The target is a GIY-YIG domain-containing protein from Peptoniphilaceae, possibly a single domain of it. Its binding site combines β-strands with neighbouring helices and a short loop.

Target sequence: MYYLYILECADKSLYTGITNDFSKRIKMHNNGKASKYTRARLPVNYVFMKKIDNKSDALKLEIKTKKLTRDDKLKLINSNENEINEILKKA

Starting nanobody (VHH): AVQLQASGGGFVQPGGSLRLSCAASGFTFTILTMGWFRQAPGKEREFVSAIRWSNGRTYYADSVKGRFTISRDNSKNTVYLQMNSLRAEDTATYYCAASHLNFITSLDEVDYWGQGTQVTVSS

Numbering is sequential along each chain, not by an antibody scheme. Initially, the binder's CDR1 rests on target Tyr46 and Phe48, CDR2 hydrogen-bonds to target Ile77 through Ser79, and CDR3 follows the target strand around Met49. Structures and effects alike come from comparing computer predictions, not from measurement. Each mutant is built on the best design so far, called the template.

## Mutant 1: Arg52Leu

My reading of the prediction is that Arg52Leu, in CDR2, leaves binding about unchanged, so the template stays. Arginine hydrogen-bonds to the backbone of target Ile77, Asn78 and Ser79, which leucine's side chain cannot do. New packing of binder Ser54 against target Val47 may partly compensate.

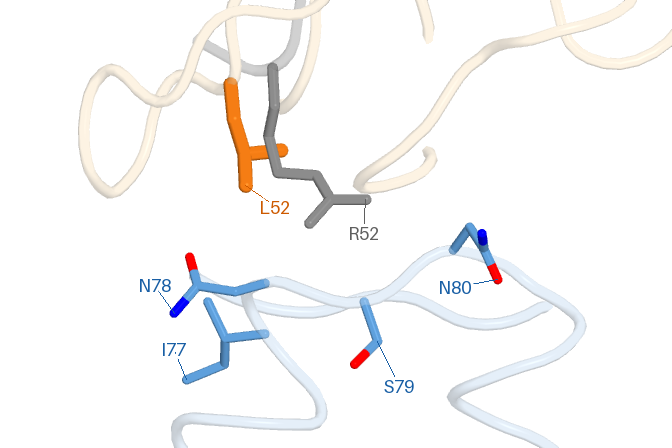
Arg52Leu beside target Ile77 through Asn80, with the old side chain gray, the new one orange and target residues blue. Here and below, any dashes link polar atoms that lie close in one sampled model; the text follows the consensus of the predictions, so the two can differ.

## Mutant 2: His100Phe/Asn102Tyr

The predicted outcome of His100Phe/Asn102Tyr, in CDR3, is a loss. In the template, His100 lies against target Phe22, and Asn102 hydrogen-bonds to the backbone of target Val47, Met49 and Ile77. Tyrosine may be too bulky there, but the mutant cannot be placed reliably and neither mutation is isolated.

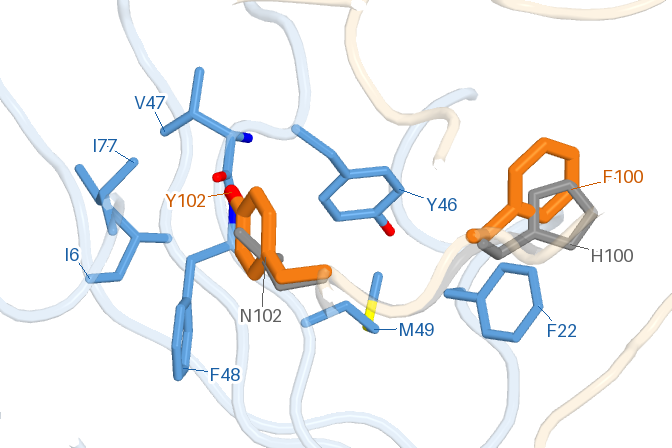
His100Phe/Asn102Tyr laid onto the template's pose, near target Phe22, Val47, Phe48, Met49 and Ile77.

## Mutant 3: Leu101Asp

Owing to Leu101Asp, in CDR3, the modelled complex weakens. Leucine nestles among target Tyr3, Met49 and Lys51. The mutant's pose is uncertain, but a short, charged side chain probably suits this largely nonpolar surface poorly, despite the nearby lysine.

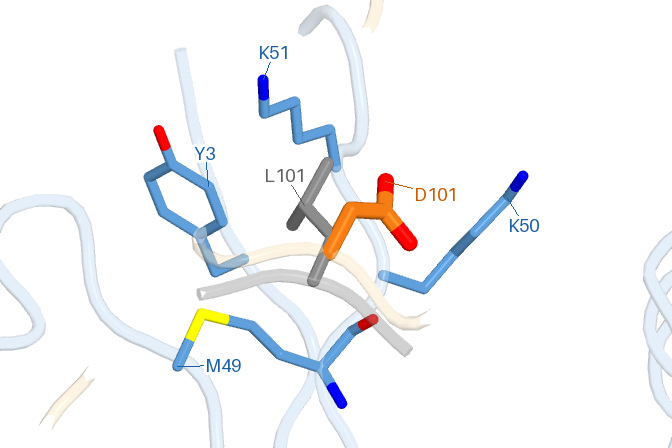
Leu101Asp with target Tyr3, Met49, Lys50 and Lys51.

## Mutant 4: Thr30Val/Leu101Glu

With Thr30Val/Leu101Glu, the binder is predicted to rank below the template. The mutations replace CDR1's threonine against target Tyr46 and the leucine against target Tyr3, Met49 and Lys51, and no dependable pose emerges. A second setback with an acid at 101 suggests a hydrophobic preference, though valine may contribute.

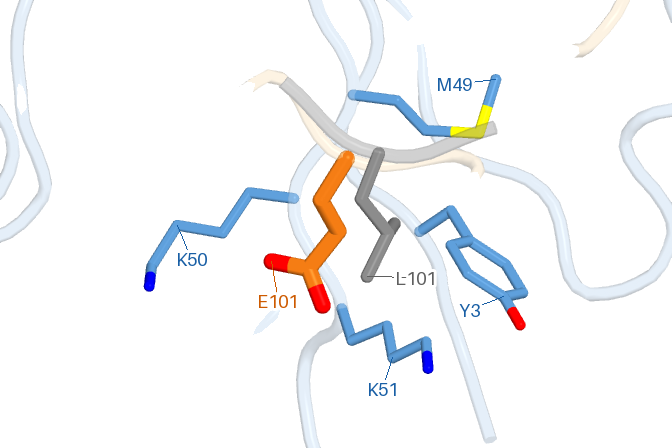
Leu101Glu with target Tyr3, Met49, Lys50 and Lys51.

## Mutant 5: Tyr59Phe

I expect Tyr59Phe, in CDR2, to leave binding much the same, and it is not kept. Tyrosine only grazes target Asn78 and Ser79, while phenylalanine settles against target Asn80. Binder Asn102 loses its hydrogen bond to the target Met49 backbone, perhaps cancelling that gain.

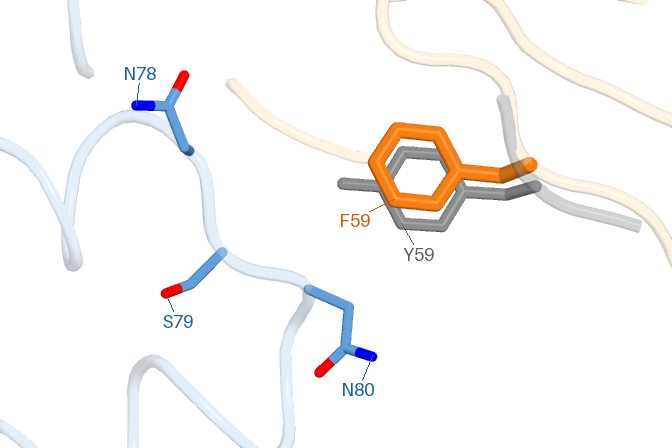
Tyr59Phe beside target Asn78, Ser79 and Asn80.

## Mutant 6: Asn102Thr

The computed outcome of Asn102Thr, in CDR3, is an improvement, and it becomes the template. Threonine gives up asparagine's bonds to target Val47 and Ile77, keeps the Phe48 packing and Met49 bond, and adds a backbone-to-backbone hydrogen bond with Met49. Its β-branched shape favors extended backbones, which may encourage this strand-like pairing.

Elsewhere, binder Phe103 gains packing against target Phe48 and Ile84, and binder Tyr59 bonds to the target Ser79 backbone. Binder Arg57 loses its salt bridge to target Glu83.

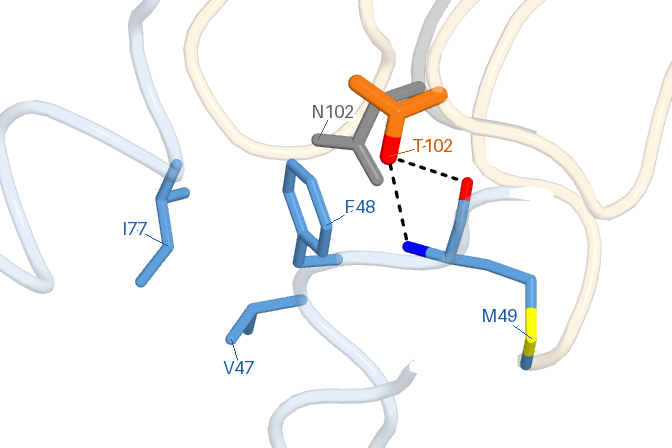
Asn102Thr with target Val47, Phe48, Met49 and Ile77.

## Mutant 7: Ser54Phe

Owing to Ser54Phe, in CDR2, the complex is predicted to strengthen, and the mutation is carried forward. Serine hardly reaches target Val47, whereas phenylalanine covers both Val47 and Ile77. The ring plausibly buries hydrophobic surface that the small polar residue leaves exposed.

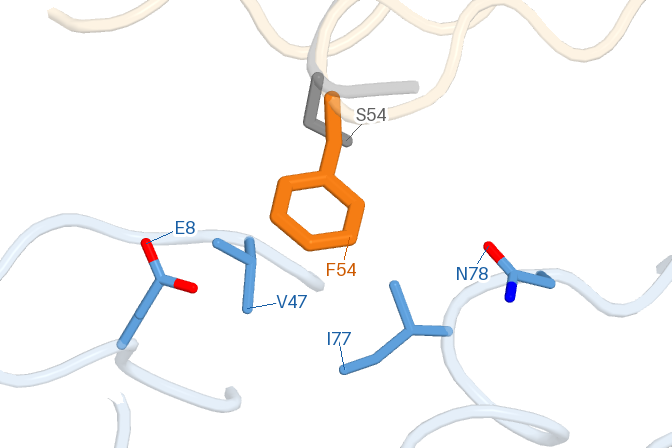
Ser54Phe with target Glu8, Val47, Ile77 and Asn78.

## Mutant 8: Thr30Gln/Glu109Trp

With Thr30Gln/Glu109Trp, predicted binding ranks alongside the template, which stays. In CDR1, glutamine turns a glancing contact with target Asn45 and Tyr46 into packing and a bond to the Tyr46 backbone. In CDR3, tryptophan replaces a like charge near target Glu81 with packing. Binder Asp108 loses its backbone bond to target Lys51, possibly offsetting these additions.

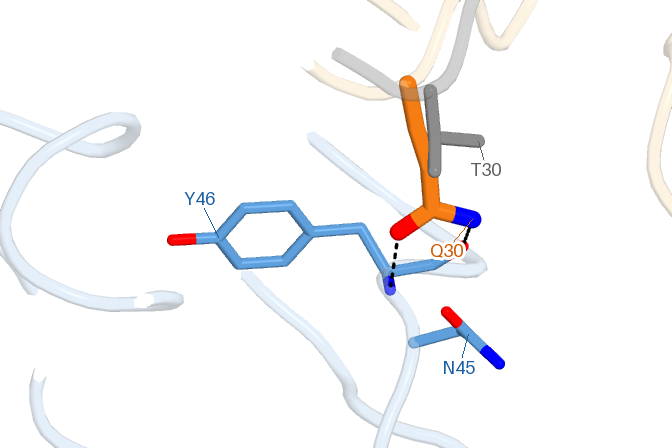
Thr30Gln beside target Asn45 and Tyr46.

## Mutant 9: Phe103Thr

My expectation is that Phe103Thr, in CDR3, leaves binding roughly unchanged, so it is not adopted. Phenylalanine touches target Phe48, Lys50, Asn80, Glu81 and Ile84, while threonine retains only Asn80 and Glu81. Shifted CDR1 contacts and new packing of binder Tyr59 against target Ser79 may compensate.

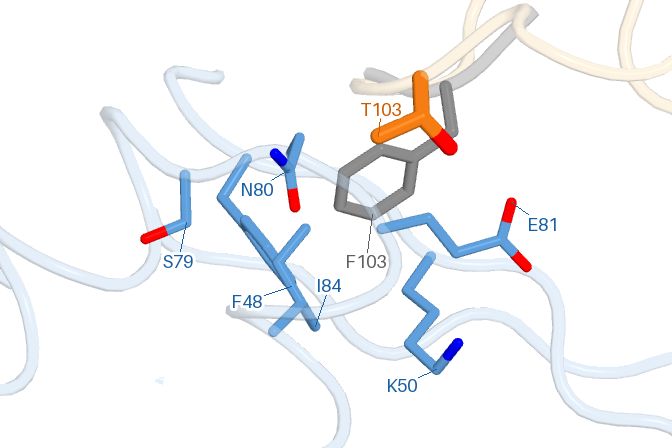
Phe103Thr with target Phe48, Lys50, Asn80, Glu81 and Ile84.

## Mutant 10: Phe103Met

For Phe103Met, the predicted outcome is a loss of engagement. Of the ring's target partners, methionine keeps only Asn80. Although hydrophobic, the flexible chain does not replace the contacts with target Phe48 and Ile84, so shape may matter here.

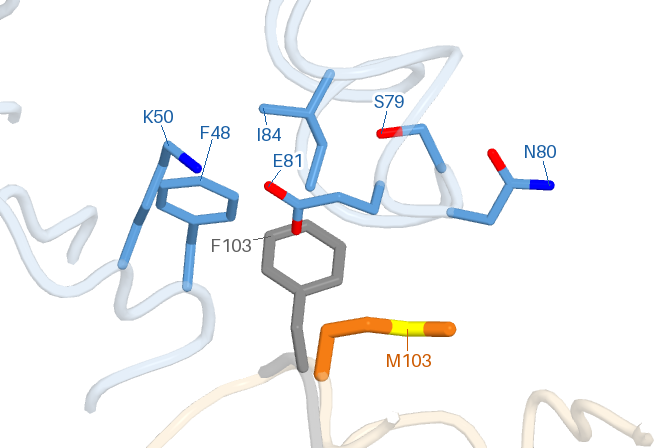
Phe103Met with target Phe48, Lys50, Asn80, Glu81 and Ile84.

## Mutant 11: Phe103Tyr

Phe103Tyr causes the modelled complex to weaken. Tyrosine keeps target Asn80 and Glu81 but loses Phe48, Lys50 and Ile84, perhaps because its hydroxyl displaces the ring. Threonine loses the same partners without a penalty, so these contacts alone do not explain the result.

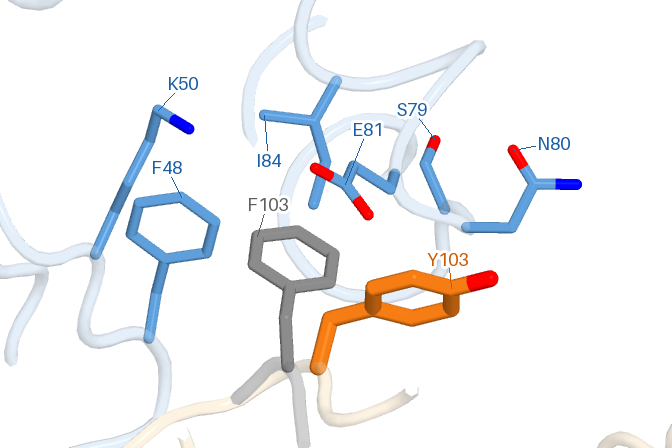
Phe103Tyr with target Phe48, Lys50, Asn80, Glu81 and Ile84.

## Mutant 12: Arg52Asn/Ile104Met

With Arg52Asn/Ile104Met, the binder is predicted to rank far below the template. The shorter asparagine loses arginine's bonds to the target Ile77 and Ser79 backbone, and binder Phe103 leaves target Phe48 and Ile84. CDR3 position 104 has no stable target contact before or after, but could affect loop shape, so either mutation may be responsible.

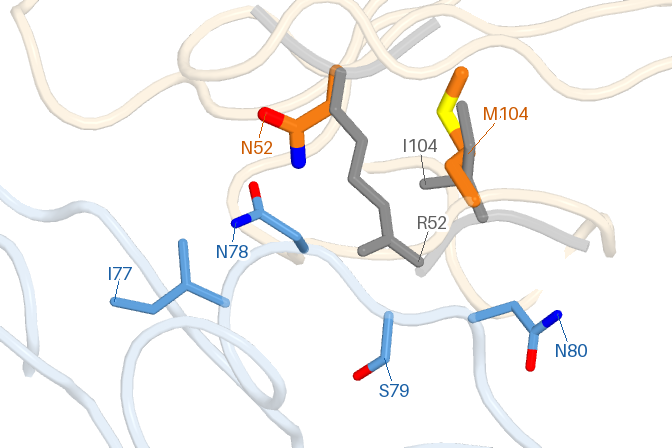
Arg52Asn/Ile104Met with target Ile77 through Asn80.

## Mutant 13: Phe29Arg/Asp108Ser

I expect Phe29Arg/Asp108Ser to strengthen binding, and both mutations enter the template. In CDR1, phenylalanine's packing against target Ser23 gives way to an arginine that merely brushes target Asn45. In CDR3, serine preserves the backbone bond to target Lys51, and binder Thr105 gains a hydrogen bond to target Glu81. Removing a negative charge may help the loop approach that glutamate, but neither mutation is tested alone.

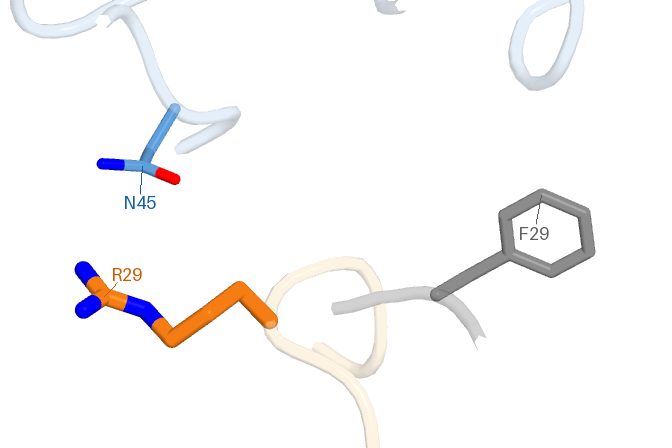
Phe29Arg near target Asn45, with the old binder laid onto the new pose.

## Mutant 14: Arg57Asn

The computed outcome of Arg57Asn, in CDR2, is essentially no change, and arginine stays. Arginine lies against target Asn78 and bonds to its backbone. Asparagine also hydrogen-bonds to that residue, so a smaller polar side chain appears sufficient.

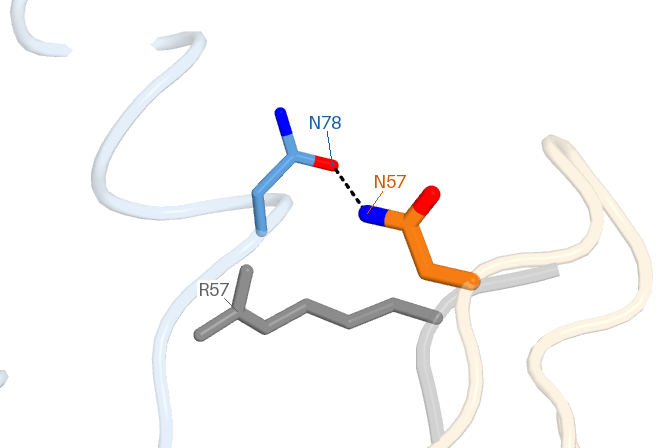
Arg57Asn beside target Asn78.

## Mutant 15: His100Trp

Owing to His100Trp, in CDR3, the complex is predicted to weaken greatly. Histidine contacts target Phe22, and tryptophan extends to Ser23 and Tyr46 as well, but binder Thr105 loses its bond to target Glu81. The larger ring may disturb the loop, consistent with the earlier loss involving His100Phe.

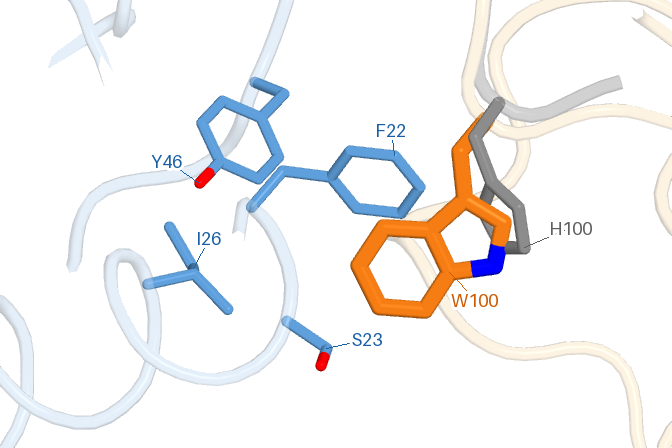
His100Trp with target Phe22, Ser23, Ile26 and Tyr46.

## Mutant 16: Ser108Trp/Glu109Ala

With Ser108Trp/Glu109Ala, in CDR3, modelled binding is about level with the template, and neither mutation is kept. The backbone bond to target Lys51 disappears, as does the like charge near target Glu81, and neither new residue holds a target contact. The effects may cancel, or both may be small.

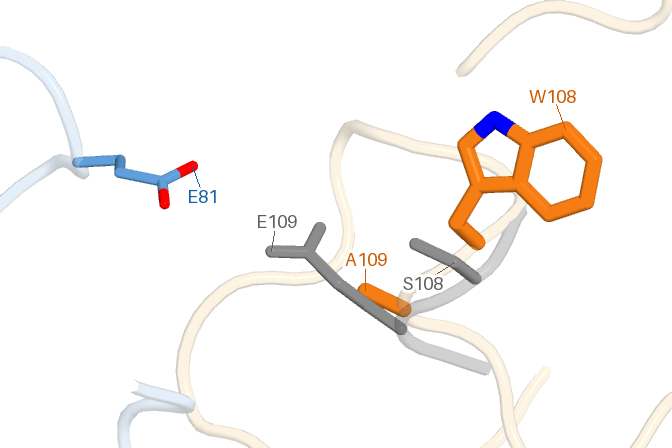
Ser108Trp/Glu109Ala with target Glu81.

## Mutant 17: Arg52Trp/Phe103Ala

My reading of the prediction is that Arg52Trp/Phe103Ala weakens binding. Tryptophan keeps the bond to target Ile77 and lies along Asn78 through Asn80, but loses the Ser79 bond. Alanine cannot reach target Phe48 or Ile84. Binder Phe54 also leaves target Val47 and Ile77, so the cost may be spread across both loops.

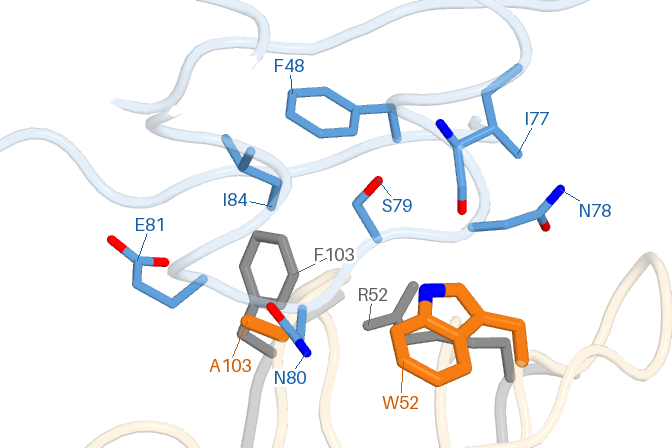
Arg52Trp/Phe103Ala with target Phe48, Ile77 through Glu81, and Ile84.

## Mutant 18: Arg52Leu/Phe54Leu

The predicted outcome of Arg52Leu/Phe54Leu, in CDR2, is a large loss. Position 52 no longer bonds to the target backbone, and position 54 keeps target Val47 but loses Glu8 and Ile77. Binder Tyr59, Phe103 and Thr105 also shed contacts. Arg52Leu alone is neutral in the starting design, which points to Phe54Leu or the combination, although the template has since changed.

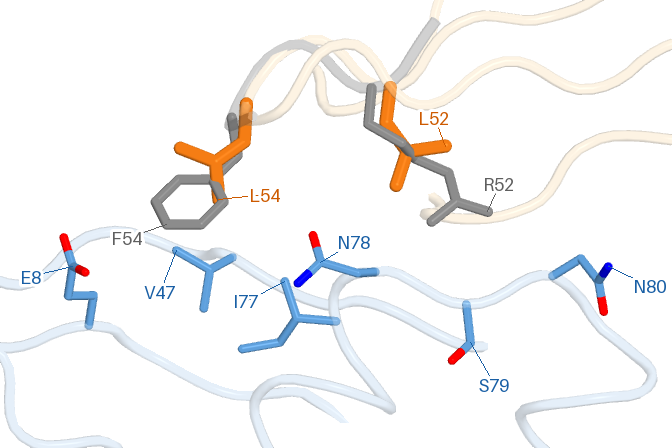
Arg52Leu/Phe54Leu with target Glu8, Val47 and Ile77 through Asn80.

## Mutant 19: Ser108Tyr

After Ser108Tyr, in CDR3, the modelled complex holds about as before, and serine stays. Tyrosine only skims target Lys51 and loses the backbone hydrogen bond, again suggesting that this bond contributes little.

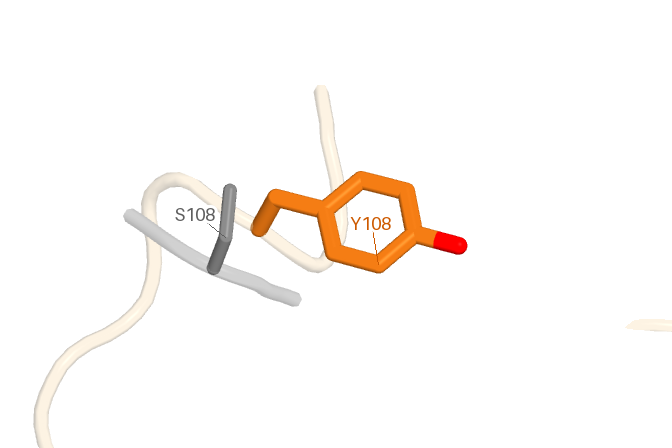
Ser108Tyr, with no target residue close enough to be drawn.

## The final design

The best design is mutant 13, carrying Phe29Arg/Ser54Phe/Asn102Thr/Asp108Ser. Its predicted binding ranks far above the start, with moderate confidence in the interface.

Final sequence: AVQLQASGGGFVQPGGSLRLSCAASGFTRTILTMGWFRQAPGKEREFVSAIRWFNGRTYYADSVKGRFTISRDNSKNTVYLQMNSLRAEDTATYYCAASHLTFITSLSEVDYWGQGTQVTVSS

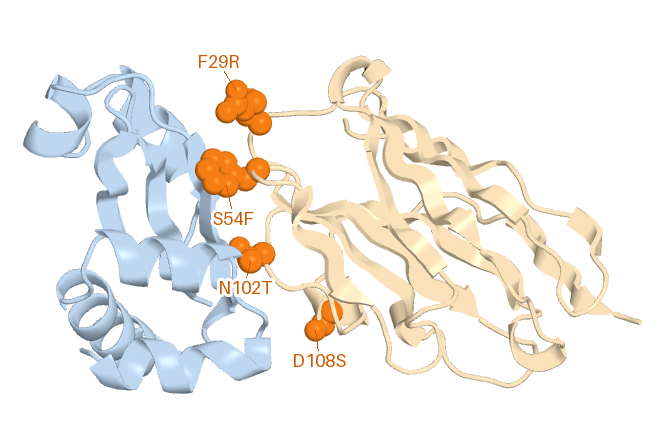
The final complex, with the target pale blue, the binder pale orange and the side chains of Phe29Arg/Ser54Phe/Asn102Thr/Asp108Ser as orange spheres.

## What this target wants

The predictions most clearly favor two binder residues: threonine at 102, pairing with the target backbone at Met49, and phenylalanine at 54, covering target Val47 and Ile77. Binder Arg29 and Ser108 are favored as a pair, with their separate roles unknown.

Around these, the models favor a modest ring, His100, against target Phe22, and hydrophobic Leu101 against target Tyr3 and Met49. Binder Phe103 reaches target Phe48 and Ile84, though threonine is tolerated. Binder Leu32 lies along target Tyr46 through Met49 but is untested. Polar binder residues at 52, 55, 57 and 59 supply hydrogen bonds to target Ile77 through Ser79. Keeping Arg52 is prudent, since every later mutant replacing it fares worse, although each carries a second mutation.

Binder positions 57, 108 and 109 appear permissive. The predictions argue against acids at 101, larger rings at 100, and methionine or tyrosine at 103. Added bulk is favored where it covers open hydrophobic surface, as at 54, but extra contacts alone do not ensure stronger predicted binding.